# Mutating a nanobody against an ArnR1-like protein

The target, an ArnR1-like winged helix-turn-helix domain-containing protein from Nitrosotenuis: MKTLSHIVKTLVDKGPECKTCLARDTNLNYARLAKHIVWLEKKGLVESKIESSKINIVLTKDGKEFASIISDIS

The starting nanobody: QVQLVQSGGGLVQAGGSLRLSCAASVRTFDALLMGWYRQAPGKQRELVADIDDADLTYYADSGKGRFTISRDNAKNTVYLQMNRLKPEDTAVYYCHAIFTRGRLEDAWGQGTQVTVSS

In silico complex, binder last:
């Protein structure tokens, strides 16, 4: 929950960004961050979009709702 | 409307154990994340433990090593086993779930008092 909250809040605050940038912005090592992204993708809460030569992680509609819920309880 | 129904709280001596249960009121309940929070008088509500639908767990430092969260997907129930209880564990414990029923929703249990006497 705490780590997931930090990831989704960062995406709300900073908008779409790559996994390397997210790992830096959340102070997670890349492997831990990537694990959470896989889970979030499986649940339809984030998706990957190719912009220029980079793959950005983007909150879906459901992902924004999830971020709102966990923001209220954190 | 999904209701989370809690049970298993009460009064216990320091060093004792309690098992909290929280069950969803409906059969078709796809919980993404279930967890336990607690709130002591005059304090902010804090996360105790949570578990996702792949059984990945998280424990707050206050209960790490003493508390175990588990879930029974067939019963849509989450449990918190609390061992070696301390007076500092005295609080109202709430379960929480994030789930889908066509759309993303969350629900809170009614709360259960846990009181640990010295």
């Amino acid at each position: 929950m705490k780590t997931l909250s930090h990831i989704v809040k960062t995406l709300v605050d900073k908008g779409p960004e790559c996994k390397t940038c997210l790992a830096r912005d959340t102070n997670l090592n890349y492997a831990r961050l990537a694990k959470h992204i896989v889970w979030l993708e499986k649940k339809g809460l984030v998706e990957s979009k190719i912009e220029s030569s980079k793959i950005n992680i983007v909150l879906t509609k459901d992902g924004k709702e999830f971020a709102s819920i966990i923001s209220d309880i954190s | 409307q999904v209701q989370l129904v809690q049970s298993g709280g009460g009064l216990v001596q320091a060093g004792g154990s309690l098992r909290l249960s929280c069950a969803a009121s409906v059969r078709t309940f796809d919980a993404l994340l279930m967890g336990w929070y607690r709130q002591a008088p005059g304090k902010q509500r804090e996360l105790v433990a949570d578990i996702d639908d792949a059984d990945l767990t998280y424990y707050a430092d206050s209960g790490k090593g003493r508390f175990t969260i588990s879930r029974d997907n067939a019963k849509n129930t989450v449990y918190l086993q609390m061992n070696r209880l301390k007076p500092e564990d005295t609080a109202v414990y709430y379960c929480h779930a994030i789930f889908t029923r066509g759309r993303l929703e969350d629900a809170w249990g009614q709360g259960t008092q846990v009181t640990v006497s010295s």

The site spans the target's N-terminus, a helix bearing Trp39 and Lys43, and a helical stretch from Asp62 to Ile73. The nanobody meets it with all three CDRs and some framework residues. Numbering is sequential along each chain, not by an antibody scheme.

All structures and binding outcomes here are computed, not measured. Each design mutates the working design, the best nanobody so far, and is compared with it.

## Design 1

CDR1's Leu32 rests against target Trp39 and Lys43, and Leu33 against target Met1. Is binding tighter, looser or the same with p.Leu32Asp/p.Leu33Phe?

Prediction: Much looser. No reliable pose emerges. Either the charge at a greasy contact or the bulkier ring could be responsible.

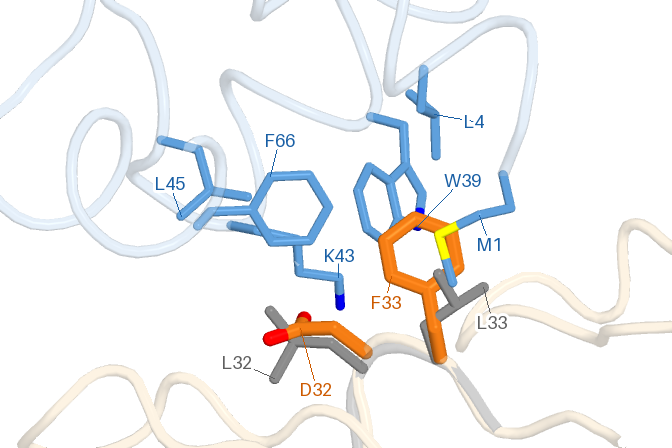
Mutations p.Leu32Asp/p.Leu33Phe overlaid on the earlier pose near target Met1, Trp39 and Lys43, with old side chains gray, new ones orange and target residues blue. Only one of the repeated predictions is pictured each time, with dashes for its possible hydrogen bonds; only those that persist from model to model count as bonds in the text.

## Design 2

Does p.Leu32Tyr, at that same contact with target Trp39 and Lys43, improve affinity?

Prediction: No, affinity is poorer. The model cannot place the nanobody with confidence. Tyrosine may be too large here.

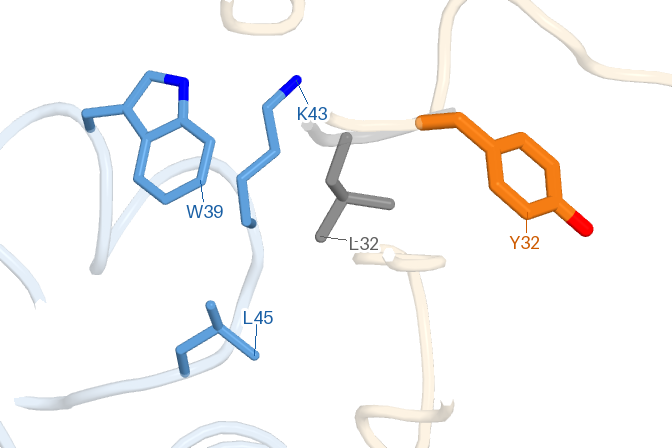
Mutation p.Leu32Tyr overlaid on the earlier pose, with target Trp39, Lys43 and Leu45.

## Design 3

CDR2's Tyr58 only grazes target Lys2. How does binding shift, if at all, with p.Tyr58Asp?

Prediction: Upward, making this the working design. Asp58 lightly touches target Met1, Lys2 and Thr3. Its negative charge plausibly complements the lysine and the N-terminus.

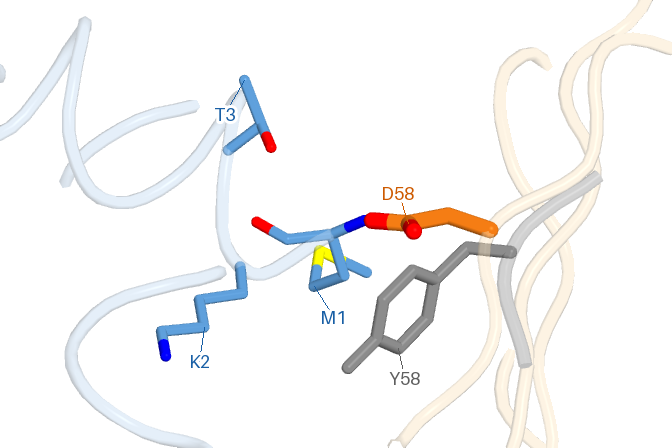
Mutation p.Tyr58Asp with target Met1, Lys2 and Thr3.

## Design 4

CDR2's Leu56 has no lasting target contact, while CDR3's Leu104 lies against target Glu65 and Phe66. Does p.Leu56Phe/p.Leu104Lys make a better binder?

Prediction: No, a worse one. Phe56 stays clear of the target, and Lys104 trades both partners for target Asp62. Lost hydrophobic packing may matter, though the mutations cannot be separated.

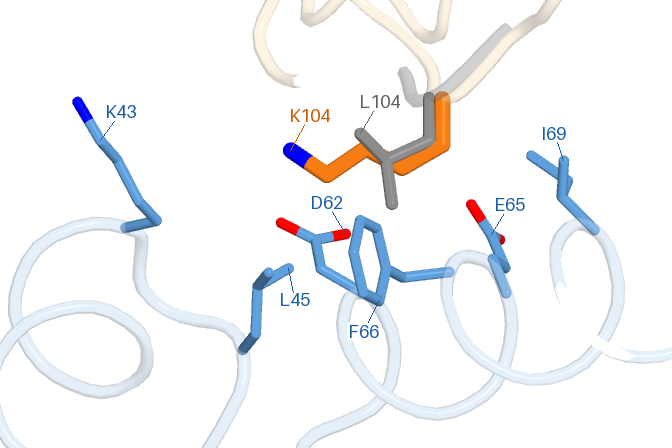
Mutation p.Leu104Lys with target Asp62, Glu65 and Phe66.

## Design 5

CDR3's Ile98 nestles against target Phe66 and Ile69. Is the p.Ile98Leu variant stronger or weaker?

Prediction: Far weaker. No dependable pose is found. Leucine has the same volume but branches further from the backbone, so shape probably matters here.

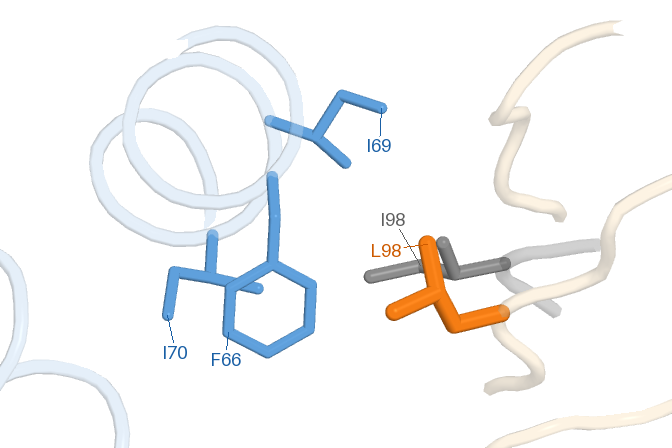
Mutation p.Ile98Leu with target Phe66, Ile69 and Ile70.

## Design 6

CDR2's Asp53 hydrogen-bonds to target Trp39 and forms a salt bridge with target Lys43. Is complex formation favored or disfavored by p.Asp53Leu?

Prediction: Disfavored. Leu53 keeps no steady contact, and extra packing by the nanobody's Leu32 and Leu104 apparently cannot replace the polar bonds.

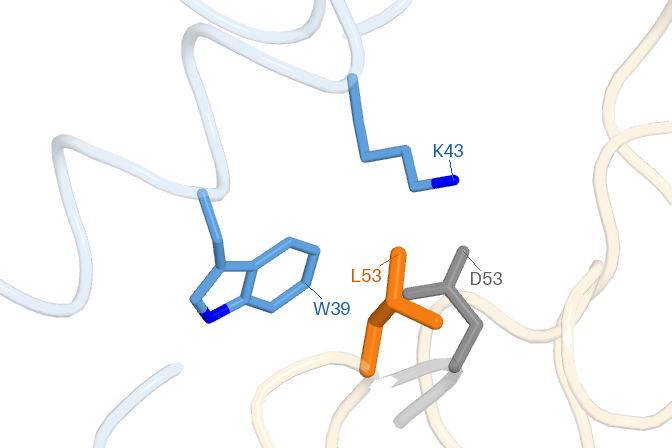
Mutation p.Asp53Leu with target Trp39 and Lys43.

## Design 7

Asp58 brushes the target's first three residues. What is the verdict on p.Asp58Trp: tighter, looser or the same?

Prediction: Looser. Trp58 does pack against target Lys2, but both aromatics tried here trail aspartate, suggesting that charge counts for more than bulk.

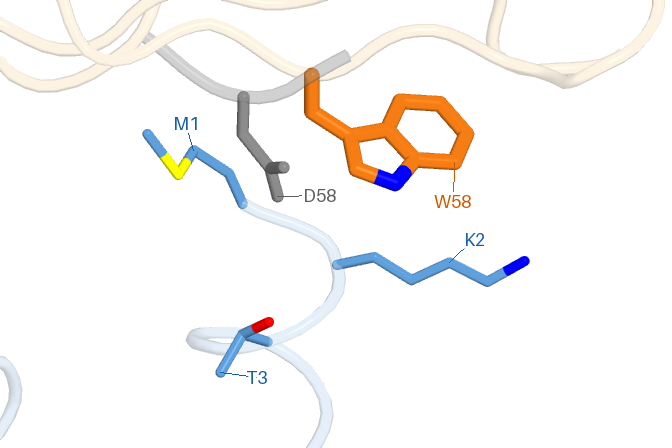
Mutation p.Asp58Trp with target Met1, Lys2 and Thr3.

## Design 8

CDR2's Asp50 initially bonds to the backbone of target Met1, but has no steady contact in the working design. Does p.Asp50Leu give better affinity?

Prediction: No, poorer affinity. Leu50 just reaches target Lys2. The contacts explain little, although losing an acid near the positive N-terminus could contribute.

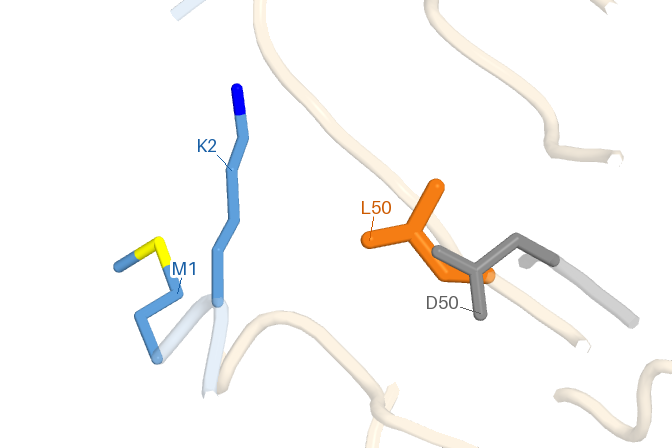
Mutation p.Asp50Leu with target Met1 and Lys2.

## Design 9

Asp53 bonds to target Trp39 and Lys43, and Leu104 touches target Glu65 and Phe66. Which way does p.Asp53Tyr/p.Leu104Pro move binding?

Prediction: It hardly moves, and the working design stays. The pose shifts, with Tyr53 packing against target Leu4 and Trp39 and hydrogen-bonding to His36. Pro104 covers target Asp62, Glu65 and Phe66, and the nanobody's Asp30 takes over the salt bridge. Other contacts disappear, so gains and losses may cancel.

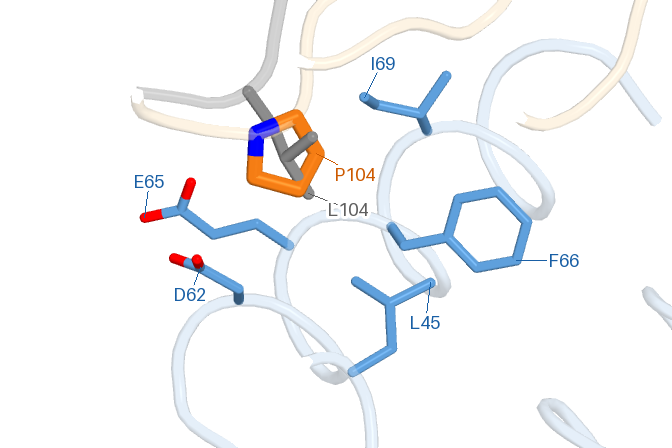
Mutation p.Leu104Pro with target Asp62, Glu65 and Phe66.

## Design 10

Leu56 remains out of steady contact, and Leu104 sits on target Glu65 and Phe66. Is the nanobody a better binder with p.Leu56Gly/p.Leu104Val?

Prediction: Yes, and both mutations carry forward. Gly56 makes no steady contact, while Val104 adds target Asp62 to the earlier partners. Compact valine may fit the helix better, but this pair alone cannot assign credit.

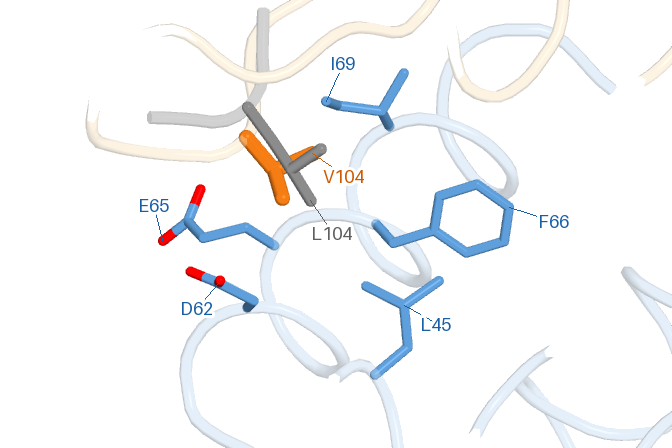
Mutation p.Leu104Val with target Asp62, Glu65 and Phe66.

## Design 11

CDR2's Asp52 leans on target Trp39. Does p.Asp52Glu strengthen or weaken binding?

Prediction: Neither, it is about on par and is not kept. The longer acid also reaches target Leu4, while framework Tyr37 loses target Ile73. Either acid seems tolerated.

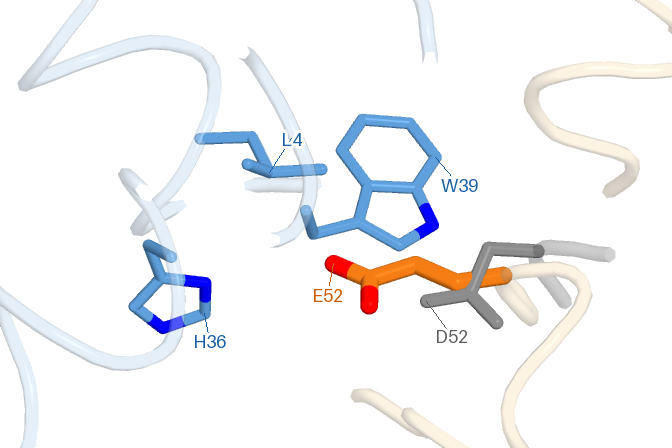
Mutation p.Asp52Glu with target Leu4, His36 and Trp39.

## Design 12

Asp53 still bonds to target Trp39 and Lys43. Does p.Asp53Tyr alone favor or disfavor the complex?

Prediction: Neither, so aspartate stays. Tyr53 packs against target Leu4, Trp39, Leu40 and Lys43 and bonds to the His36 backbone, while the nanobody's Asp30 pairs with Lys43. These gains seem to offset the lost bonds and lost packing by the nanobody's Tyr37, Leu47 and Asp52.

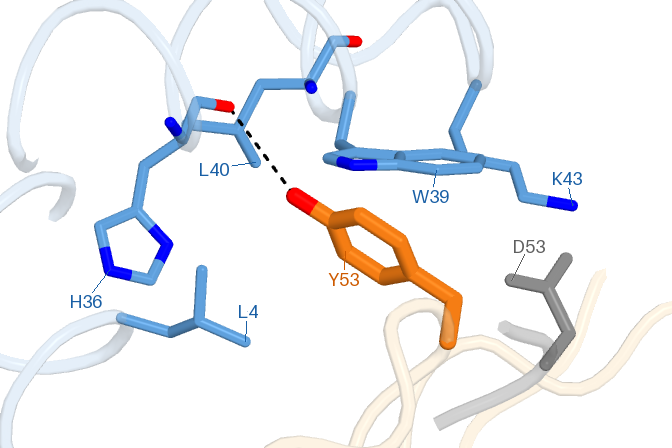
Mutation p.Asp53Tyr with target Leu4, His36, Trp39, Leu40 and Lys43.

## Design 13

CDR3's Thr100 has no consistent target contact. Does p.Thr100Arg leave binding tighter, looser or unchanged?

Prediction: Tighter, and this becomes the working design. Arg100 forms a salt bridge with target Asp62 and hydrogen-bonds to the backbone of target Lys43. Its long, positive side chain links two parts of the site, probably outweighing contacts lost elsewhere.

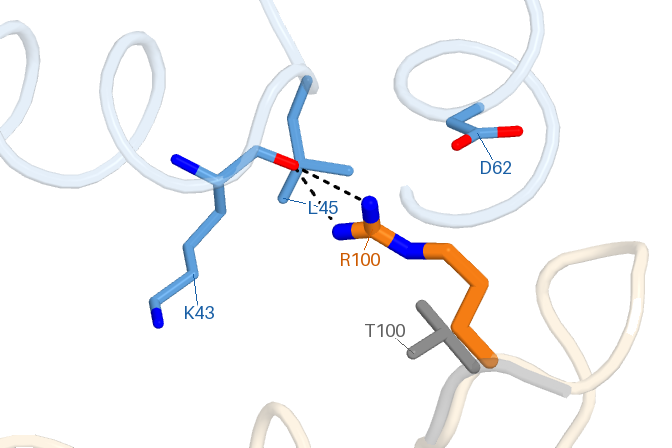
Mutation p.Thr100Arg with target Lys43, Leu45 and Asp62.

## Design 14

Leu32 now touches target Lys43 and Phe66, and Asp53 holds target Trp39 and Lys43. Is affinity better with p.Leu32Gln/p.Asp53Asn?

Prediction: No, far poorer. The pose becomes uncertain. One mutation makes a hydrophobic contact polar and the other removes a salt bridge's charge; either or both could be responsible.

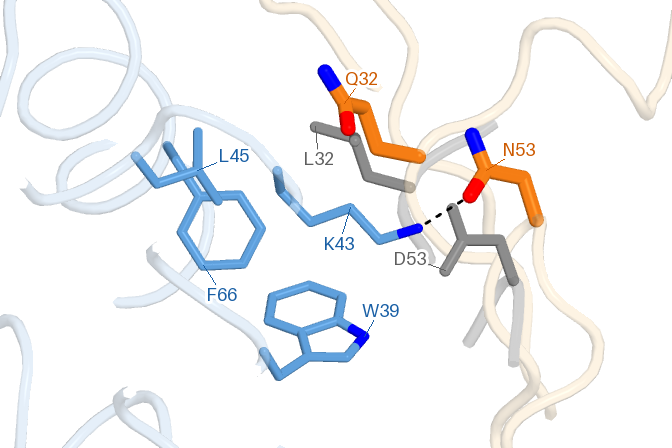
Mutations p.Leu32Gln/p.Asp53Asn with target Trp39, Lys43 and Phe66.

## Design 15

Val104 contacts target Asp62, Glu65 and Phe66, and its backbone hydrogen-bonds to Glu65. How does binding respond to p.Val104Leu?

Prediction: It shifts downward. Leu104 keeps all those contacts, so they do not explain the drop. This isolated reversal does suggest that valine contributed in design 10.

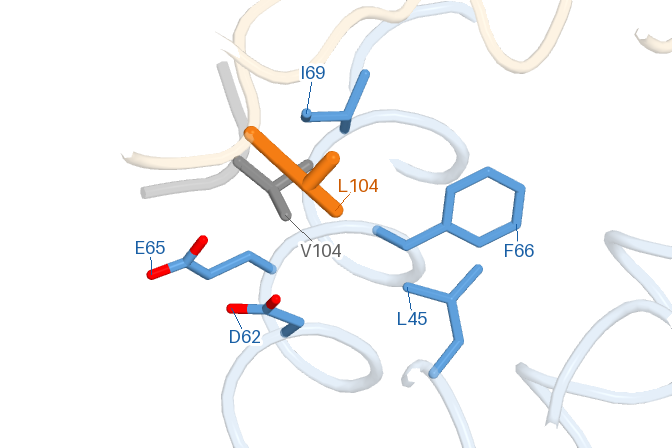
Mutation p.Val104Leu with target Asp62, Glu65 and Phe66.

## Design 16

Ile98 now touches target Phe66, Ile69 and Ile70. Does p.Ile98Thr improve the binder?

Prediction: No, it makes a worse one. Thr98 retains only Phe66. Threonine branches like isoleucine but is smaller and polar, so with design 5 this suggests that both shape and hydrophobic bulk are needed.

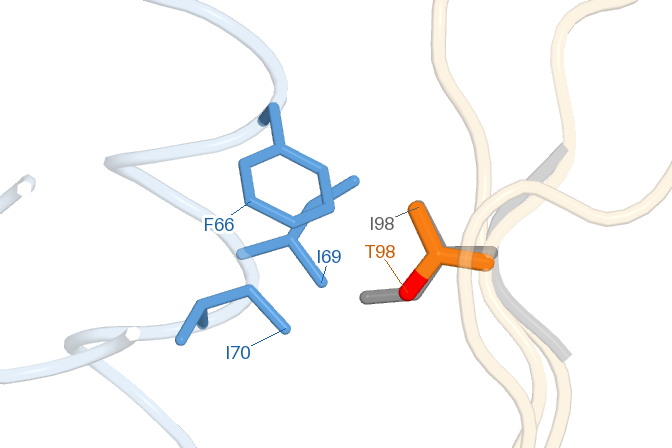
Mutation p.Ile98Thr with target Phe66, Ile69 and Ile70.

## Design 17

CDR2's Asp55 has no stable target contact, while Arg100 bridges target Lys43 and Asp62. Is p.Asp55Gly/p.Arg100Leu a stronger or weaker binder?

Prediction: Weaker. Gly55 stays clear of the target, and Leu100 merely skims arginine's partners. Losing those bonds is the likely cause, given design 13, though Gly55 may contribute.

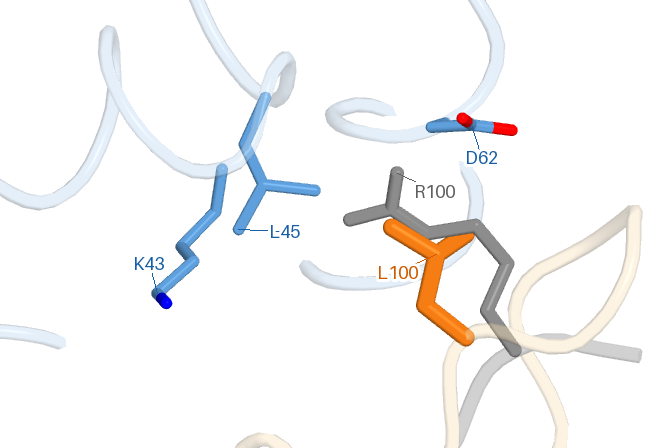
Mutation p.Arg100Leu with target Lys43, Leu45 and Asp62.

## Design 18

Leu33 rests on target Met1. Is complex formation helped or hindered by p.Leu33Ile?

Prediction: Helped, giving a new working design. Ile33 keeps Met1 and adds target Phe66, while the nanobody's Asp50 and Asp58 gain bonds to the backbones of target Met1 and Lys2, respectively. Ile98 loses target Ile70, but the altered branching seems to seat the N-terminus better.

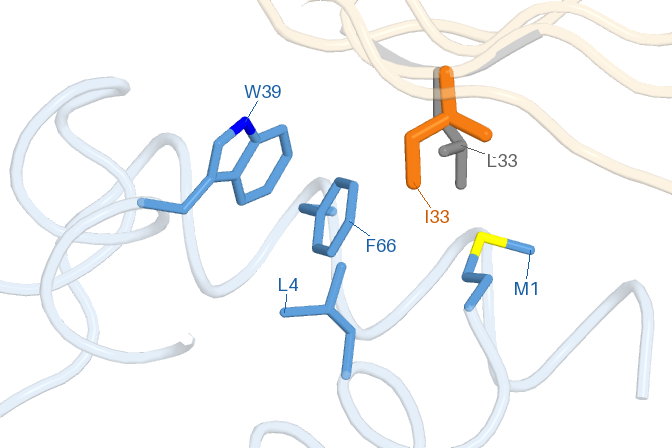
Mutation p.Leu33Ile with target Met1, Leu4, Trp39 and Phe66.

## Design 19

Asp53 retains its bonds to target Trp39 and Lys43. In this background, is binding tighter, looser or the same with p.Asp53Tyr?

Prediction: Looser. Tyr53 packs against both residues and bonds to the Trp39 backbone. Unlike in designs 9 and 12, it misses target Leu4 and His36, and no replacement salt bridge appears, which may explain the difference.

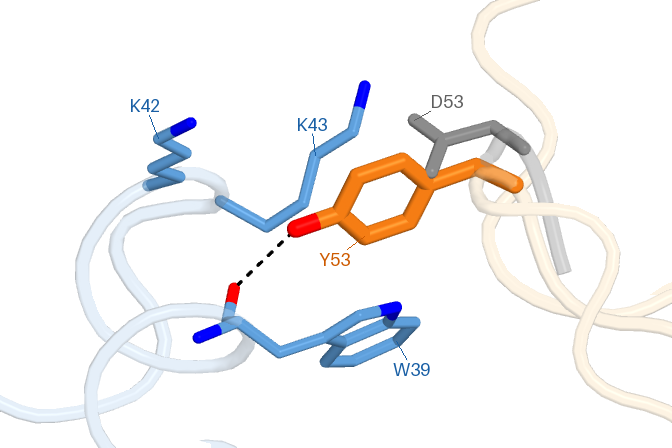
Mutation p.Asp53Tyr with target Trp39, Lys42 and Lys43.

## The resulting nanobody

Design 18 is the best overall: QVQLVQSGGGLVQAGGSLRLSCAASVRTFDALIMGWYRQAPGKQRELVADIDDADGTDYADSGKGRFTISRDNAKNTVYLQMNRLKPEDTAVYYCHAIFRRGRVEDAWGQGTQVTVSS

It carries p.Leu33Ile/p.Leu56Gly/p.Tyr58Asp/p.Thr100Arg/p.Leu104Val and is predicted to bind far better than the start, with a confidently modelled interface.

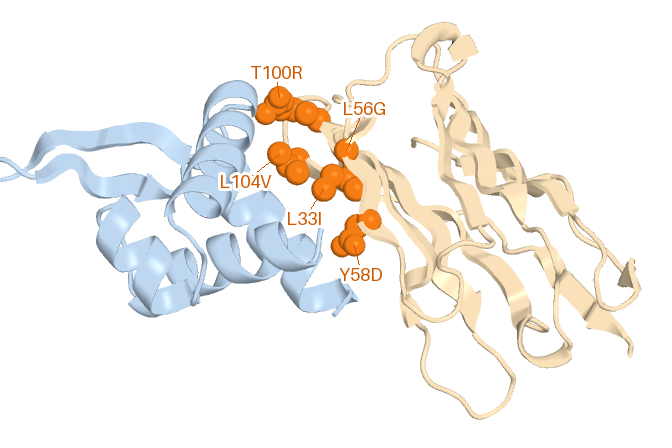
The final complex, with the target pale blue, the nanobody pale orange and side chains that differ from the start as orange spheres.

## What this target wants

The predictions favor closely fitted aliphatic side chains around target Phe66: the nanobody's Leu32, Ile33, Ile98 and Val104. Even exchanging leucine and isoleucine matters. Further along that helix, the nanobody's Asp106 packs against target Ile69, and its His96 and Trp108 against target Ile73, though these positions are untested.

Around this core, the predictions favor complementary charges: Asp50 and Asp58 at the target's N-terminus, Asp53 at target Trp39 and Lys43, and Arg100 at target Asp62. Position 52 accepts either acid. Gly56 is retained, but its own contribution is unknown.

They disfavor tyrosine at 32, leucine or threonine at 98, aromatics at 58, and leucine at 50, 53 or 104. Polar residues at 32 fare badly, though only tried in pairs, and tyrosine at 53 at best breaks even.